Biochemist: The target is the damage-inducible protein DinB from Actinomycetota, possibly just one domain of it, and the binder is a nanobody.

Target sequence: MQALLVNKQVLFAFHGRASRDRGFPYFCPYSLLMTIGLDRLLRHMGWANQKTIAHLESLSAESLMAFATNSEWFVAEILHHIVDSADHYAFRISGKPALSLPGEPCIDDVKQISDLARIKEQAAIVDAALLECVKLDDVQLEFENYSGKMVKRWRSTILSQAIHHATEHRAQIASALEARGFVAVDLDELDLWSYEIETGR

Starting nanobody: QVQLQESGGGLVQAGGSLRLSCAASGISIRRFNLAWYRQTPGKQRERIAIISHLDFTHYVDSVKGRFTISRDDAKNTMYLQMNSLIPEDTAVYYCNLAKLIPDGKLSFWGRGTQVTVSS

Folding the sequences together gives this model.
Amino acid sequence: MQALLVNKQVLFAFHGRASRDRGFPYFCPYSLLMTIGLDRLLRHMGWANQKTIAHLESLSAESLMAFATNSEWFVAEILHHIVDSADHYAFRISGKPALSLPGEPCIDDVKQISDLARIKEQAAIVDAALLECVKLDDVQLEFENYSGKMVKRWRSTILSQAIHHATEHRAQIASALEARGFVAVDLDELDLWSYEIETGR
Amino acid sequence: QVQLQESGGGLVQAGGSLRLSCAASGISIRRFNLAWYRQTPGKQRERIAIISHLDFTHYVDSVKGRFTISRDDAKNTMYLQMNSLIPEDTAVYYCNLAKLIPDGKLSFWGRGTQVTVSS
Repeated sequence: MQALLVNKQVLFAFHGRASRDRGFPYFCPYSLLMTIGLDRLLRHMGWANQKTIAHLESLSAESLMAFATNSEWFVAEILHHIVDSADHYAFRISGKPALSLPGEPCIDDVKQISDLARIKEQAAIVDAALLECVKLDDVQLEFENYSGKMVKRWRSTILSQAIHHATEHRAQIASALEARGFVAVDLDELDLWSYEIETGR
Repeated sequence: QVQLQESGGGLVQAGGSLRLSCAASGISIRRFNLAWYRQTPGKQRERIAIISHLDFTHYVDSVKGRFTISRDDAKNTMYLQMNSLIPEDTAVYYCNLAKLIPDGKLSFWGRGTQVTVSS
């Protein structure tokens, strides 16, 4: 019998959290509640990935062999890993391949600058598949992880991980380029401020 | 399971050469980055050479030009050719396989092989 009451302080409560807090759920009629859908964050991720690949296209082939200072991975491998992991996440969430099935990878290796056009195309396909995953109901999935252990994961957790994973590895690419004397991708040009300026939201 | 077996270590005089091998079983090395590490007593293990699954290589300065890492994916084996050896190369040498996965990495280690370079 809760009236849908307008209360500015209650407007930050999410309905799913009301059951954990033992309170009645509160519904706010305001269309101005601050909600950031995963779709906005995924669109930023895809945009930032594309700009990173474009930056690498402007560099010499030796830049692909730049070595990450805090890991043992080369730039070409890190880039492939961003796209390949996102492809696996998309399949895990939806059960539908964007490009690869688990154990049957089809994300092309990056061995030379001319390969970047192909990985750019593949990244766009995979990132579009991740955007489609936002439409699915959030459920807990059970599956064998890549170390052979059975795990349970929410779809929203996997989507959120895709965003953070790509962000972390783009920073790793920038660090590797800088450490080896190449012009690094400028992370300030890839941030959410720059995205909002370019796209309006 | 996964096993890595190093071979080719031993005693050698300064200026000499050795070739280390690391044979993998229970897993294909094809998509792994392969590395050699070495460790002397009281010091941290140091990665001295790495070859990626795309055949990109990197060497630390102390071995660059003297050591050559290679891989033979068909034989499931990696190698370290060690030339112009000096007493400072005396260490236990370990092979390592590493692969990026969506949930982190897979990493496998050999048991190590002793290389001793006498003056």

How does this design sit?

Structural biologist: Every structure and change in binding here is predicted by a computational model, not measured. Numbering each chain sequentially, the binder's CDR2 lies over target Phe67 and Phe74, while CDR3 runs from target Trp73 past His81 to Tyr146. CDR1 reaches target Glu77 and Asp109, and the framework meets target Glu72.

Biochemist: Binder Ser107, in CDR3, has no steady contact with the target. Is Ser107 to Arg bad news for binding?

Structural biologist: No, it's predicted to be good news. Arginine forms a salt bridge with target Glu72, probably because its long, positive side chain spans a gap that serine cannot. This variant becomes the working design.

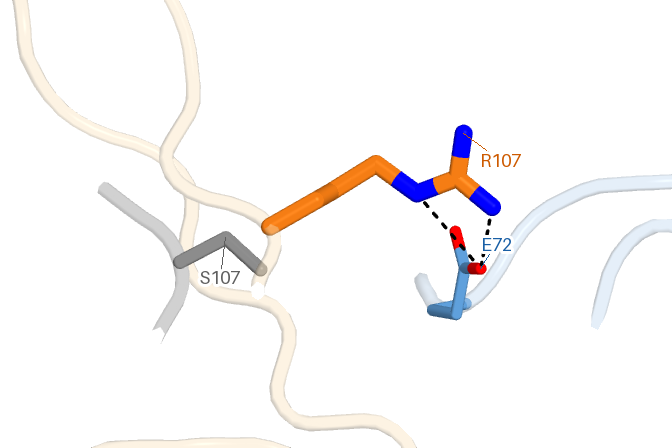
Ser107 to Arg beside target Glu72, with the old side chain gray, the new one orange and target residues blue. Dashes in these pictures mark polar contacts in a single prediction; the discussion ignores those that don't recur across predictions.

Biochemist: Ser52, in CDR2, rests against target Phe74. Will Ser52 to Glu let the binder engage more strongly?

Structural biologist: No, far less strongly in the model. Glutamate still meets Phe74 but puts its negative charge close to target Glu77, so repulsion is the likely cause. Neighboring contacts also go, including binder His58's hydrogen bond to target Arg180. Serine stays.

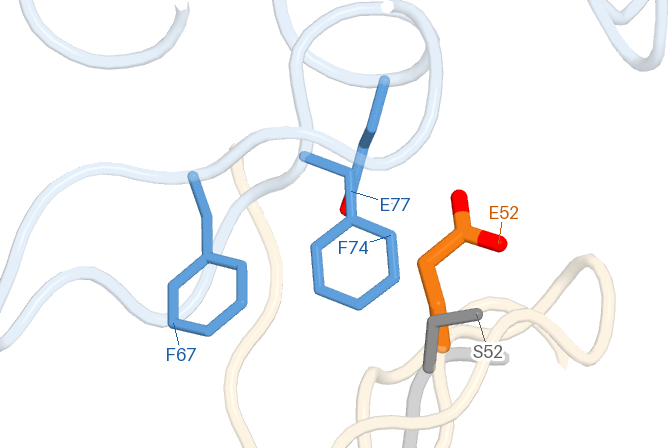
Ser52 to Glu, with target Phe67, Phe74 and Glu77.

Biochemist: Leu54, also in CDR2, lies against target Phe74, Asp109 and Lys111. How does Leu54 to Ser alter the interaction?

Structural biologist: The predicted interaction is diminished. Serine only grazes Asp109 and Lys111 and no longer reaches Phe74. Leucine's nonpolar bulk seems to fill the space between them, so it remains.

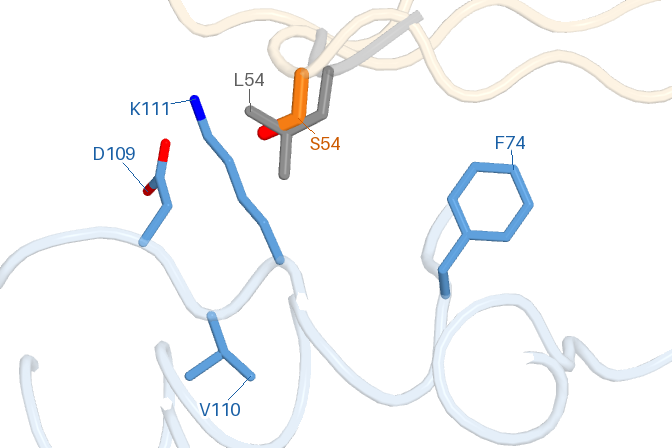
Leu54 to Ser, with target Phe74, Asp109 and Lys111.

Biochemist: Asp103, in CDR3, sits against target Tyr146 and hydrogen-bonds to its backbone. Does Asp103 to Glu retain, exceed or fall short of the working design's binding?

Structural biologist: It roughly retains the predicted binding. Glutamate keeps those contacts, touches target Asn145 and adds a salt bridge to target Arg92. Binder Pro102 loses Tyr146 while Ile101 gains it, so this may be more a rearrangement than a net gain. The edit isn't carried forward.

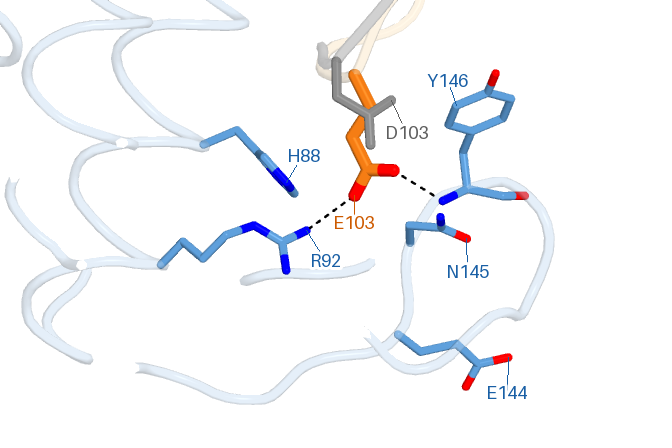
Asp103 to Glu, with target Arg92, Asn145 and Tyr146.

Biochemist: Ala98, in CDR3, touches target Glu72. Would Ala98 to Arg be bad news?

Structural biologist: Yes, the model expects weaker binding. Arginine makes a salt bridge to Glu72 and contacts target Trp73, but binder Asn33 and Tyr37 lose their hydrogen bonds to Glu72, and Ile50 loses its packing there. The large side chain probably crowds out existing partners. Alanine stays.

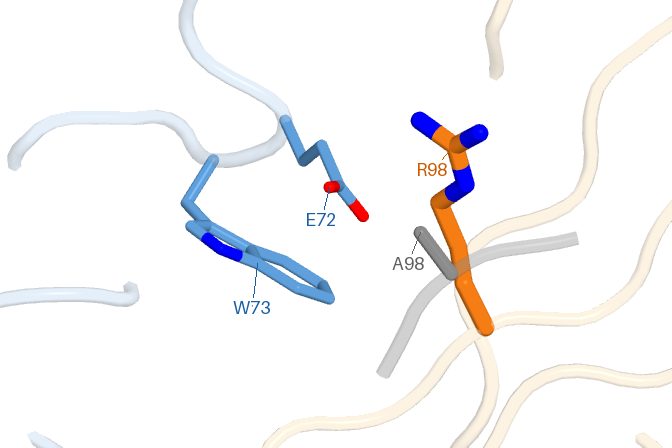
Ala98 to Arg, with target Glu72 and Trp73.

Biochemist: Asn33, in CDR1, hydrogen-bonds to target Glu77 and the backbone of target Glu72. Does Asn33 to Ser give stronger engagement?

Structural biologist: No, it's predicted to be weaker. Serine keeps the backbone bond but loses Glu77. Asparagine's longer amide apparently bridges the two, and it is kept.

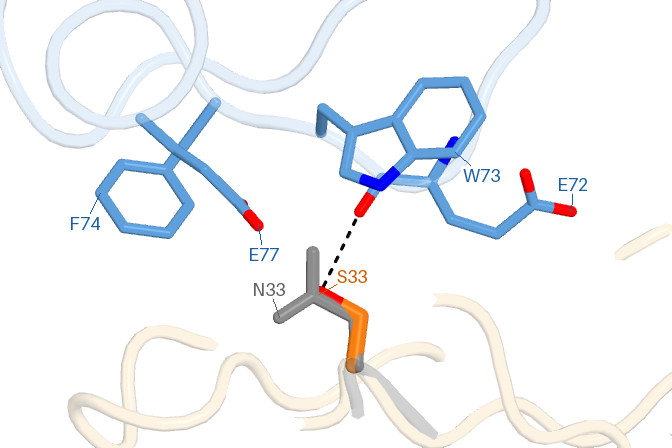
Asn33 to Ser, with target Glu72, Trp73, Phe74 and Glu77.

Biochemist: Leu100, in CDR3, nestles against target Trp73, Glu77 and His81. What does Leu100 to Gly do to the interaction?

Structural biologist: It is greatly diminished in the prediction. Glycine hardly brushes Trp73 and His81. Removing the side chain likely leaves a gap and may loosen the loop, so leucine stays.

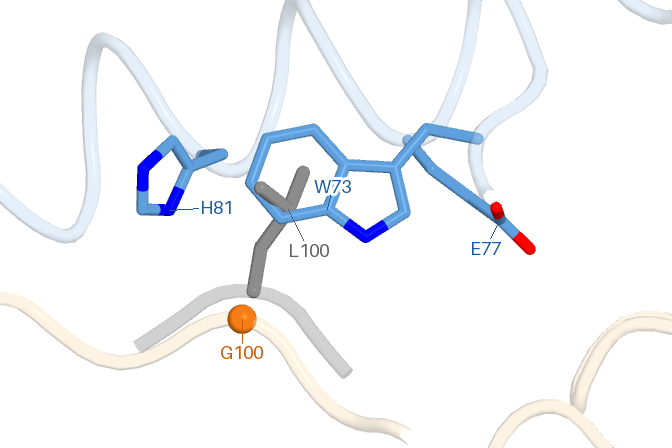
Leu100 to Gly, with target Trp73, Glu77 and His81.

Biochemist: With the same leucine and neighbors, does Leu100 to Tyr exceed, retain or fall short of the working design?

Structural biologist: It retains about the same computed binding. Tyrosine keeps leucine's contacts, extends to target Ile78 and His169, and hydrogen-bonds to target Gln172. There seems to be room for a ring, but the extra contacts bring no clear gain and the edit is set aside.

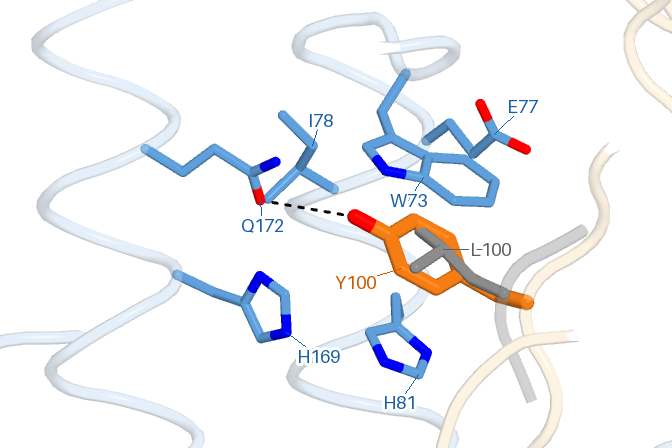
Leu100 to Tyr, with target Trp73, Glu77, Ile78, His81, His169 and Gln172.

Biochemist: His53, in CDR2, leans on target Phe74 and Glu77. Is His53 to Asn bad news for the binder?

Structural biologist: Yes, predicted binding drops. Asparagine only skims target Glu77 and Asp109, and binder Leu54 also slips off Phe74. The histidine ring probably offers a packing surface that the smaller amide lacks. Histidine remains.

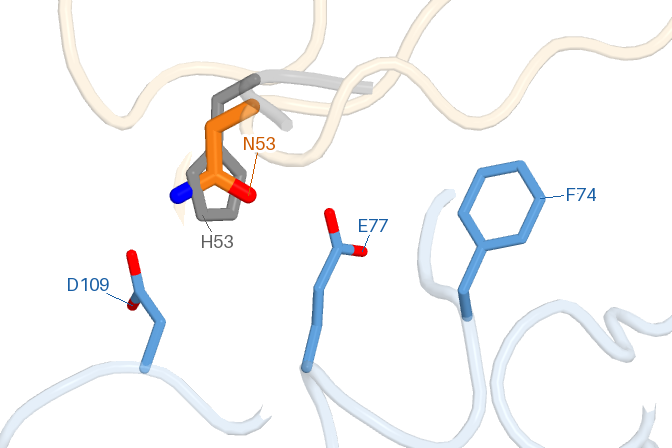
His53 to Asn, with target Phe74, Glu77 and Asp109.

Biochemist: Back at Leu100, against target Trp73, Glu77 and His81, will Leu100 to Ile engage more strongly?

Structural biologist: No, far less strongly, according to the model. Isoleucine touches the same residues, so the contacts don't explain it. Branching next to the backbone might fit this site or the loop poorly. Leucine is kept.

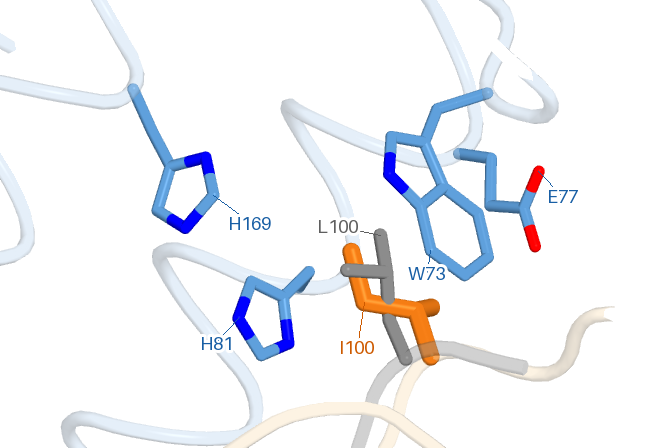
Leu100 to Ile, with target Trp73, Glu77, His81 and His169.

Biochemist: Lys99, in CDR3, makes only glancing contact with target Trp73. How does Lys99 to Tyr change the interaction?

Structural biologist: The modelled interaction is sharply diminished. Tyrosine's contact is just as marginal, though binder Asp103 loses its hydrogen bond to the backbone of target Tyr146. The effect may be indirect, through the loop's shape. Lysine stays.

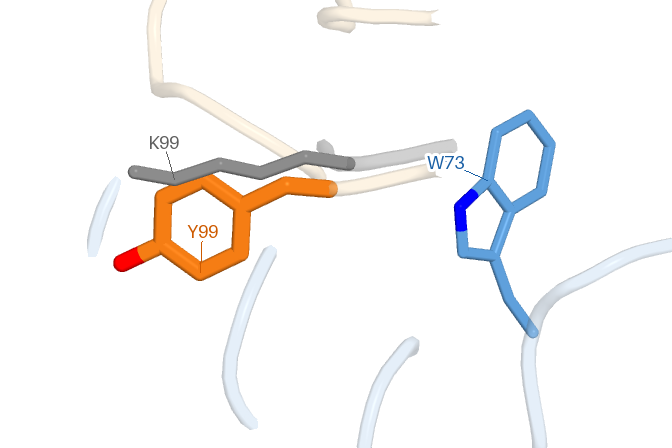
Lys99 to Tyr, with target Trp73.

Biochemist: Phe56, in CDR2, rests on target Met65 and Phe74. Does Phe56 to Asn fall short of, retain or exceed the working design's binding?

Structural biologist: It exceeds it in the prediction. Asparagine gives up Phe74 but lies against Met65 and target Phe67, and hydrogen-bonds to the Met65 backbone. Its amide probably satisfies a backbone group that a phenyl ring cannot. This variant, carrying Arg107 and Asn56, becomes the working design.

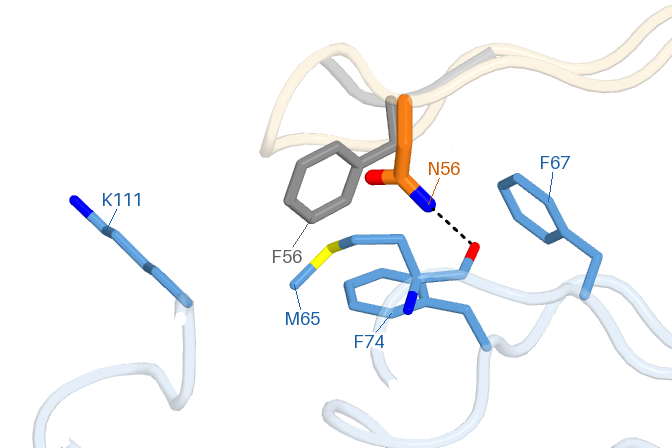
Phe56 to Asn, with target Met65, Phe67, Phe74 and Lys111.

Biochemist: In this design, Leu100 still contacts target Trp73, Glu77 and His81. Is Leu100 to Gly bad news here?

Structural biologist: Yes, very bad news for predicted binding, as before. Glycine scarcely reaches Trp73 and Glu77. Binder Ile101 and Asp103 gain hydrogen bonds to target His81 and Tyr89, respectively, but these apparently cannot replace the lost packing. Leucine remains.

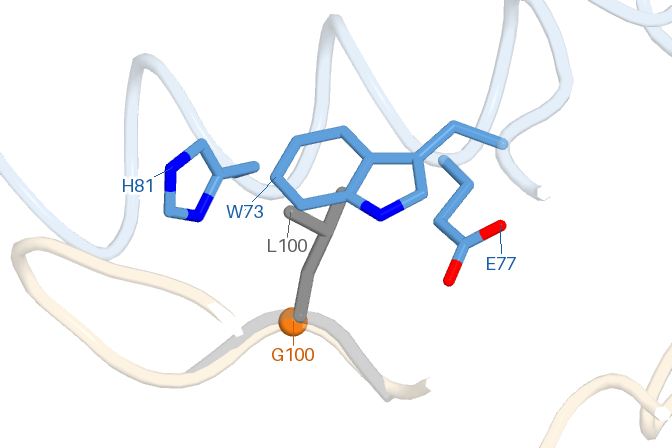
Leu100 to Gly in the Asn56 design, with target Trp73, Glu77 and His81.

Biochemist: Lys99 still just brushes target Trp73. Will Lys99 to Ser let the binder engage more strongly?

Structural biologist: No, less strongly in the model. Serine also grazes Trp73, while binder Asp103 picks up hydrogen bonds to target Ser85 and Tyr89. The contacts don't account for the loss. Since both replacements fare worse, lysine may support the loop or complement the acidic target surface nearby. It stays.

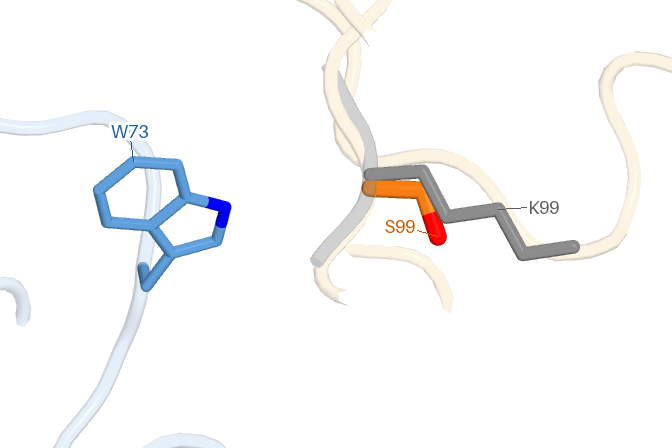
Lys99 to Ser, with target Trp73.

Biochemist: How does Leu100 to Thr alter the interaction at target Trp73, Glu77 and His81, where the leucine sits?

Structural biologist: The computed interaction is diminished. Threonine keeps Trp73 and His81 but loses Glu77, and probably fills the site less well. It branches like isoleucine yet costs less, so branching alone can't explain isoleucine's large drop. The edit is not kept.

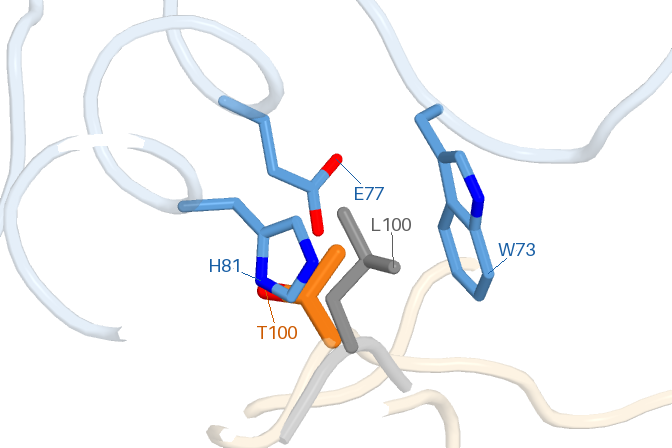
Leu100 to Thr, with target Trp73, Glu77 and His81.

Biochemist: His58, in CDR2, contacts target Phe67 and Arg180, hydrogen-bonding to the latter. Does His58 to Asp retain, exceed or fall short of the working design's binding?

Structural biologist: It is expected to roughly retain it. Aspartate stays against Phe67 and forms a salt bridge with Arg180, while binder Arg47 loses a hydrogen bond to the backbone of target Ala68. Exchanging one polar link to Arg180 for another seems an even trade, and histidine stays.

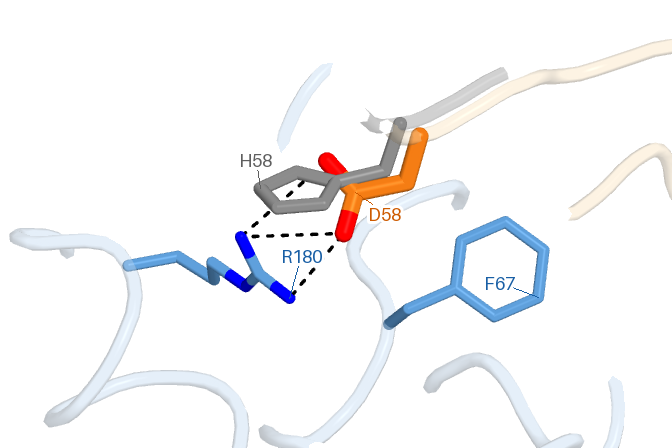
His58 to Asp, with target Phe67 and Arg180.

Biochemist: With Leu100 against target Trp73, Glu77 and His81, is Leu100 to Arg bad news?

Structural biologist: Yes, the predicted loss is large. Arginine touches Trp73 and His81 but forms no salt bridge with Glu77, and binder Ala98 and Lys105 lose their packing on Trp73. An unpaired charge probably suits this aromatic site poorly, so leucine is kept.

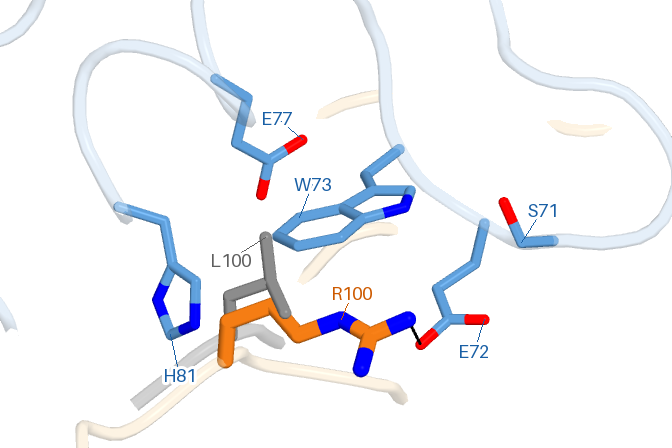
Leu100 to Arg, with target Glu72, Trp73, Glu77 and His81.

Biochemist: Which design comes out best overall?

Structural biologist: The one combining Ser107 to Arg and Phe56 to Asn. Its predicted binding is far better than the starting design's, and the model is confident about its interface.

Final nanobody: QVQLQESGGGLVQAGGSLRLSCAASGISIRRFNLAWYRQTPGKQRERIAIISHLDNTHYVDSVKGRFTISRDDAKNTMYLQMNSLIPEDTAVYYCNLAKLIPDGKLRFWGRGTQVTVSS

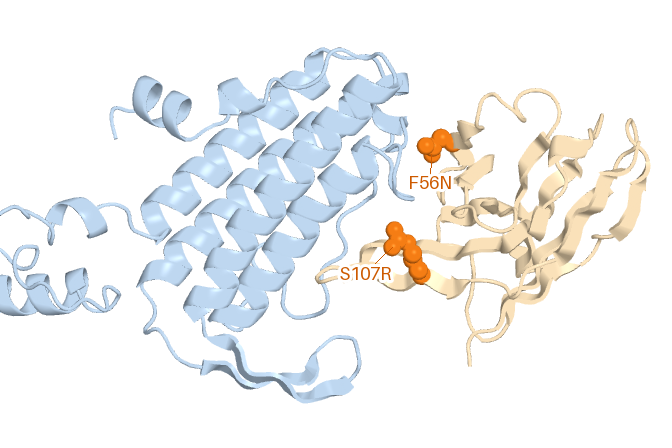
The final complex, with the target pale blue, the binder pale orange and the side chains that differ from the start as orange spheres.

Biochemist: What does this target want from a binder?

Structural biologist: The predictions favor a snug fit around target Trp73 and Phe74, with well-placed polar partners alongside. On the binder, that means arginine at 107 to pair with target Glu72, asparagine at 56 for the target Met65 backbone, and Asn33 bridging target Glu72 and Glu77. Packing is carried by His53, Leu54 and Leu100. Tyrosine does about as well at 100, as do glutamate at 103 and aspartate at 58.

The predictions disfavor a negative charge at binder position 52, beside target Glu77, and a bulky arginine at 98, even though it makes a salt bridge. They also argue against shrinking 33, 53 or 54, against glycine, threonine, isoleucine or arginine at 100, and against replacing Lys99 just because it makes so little contact.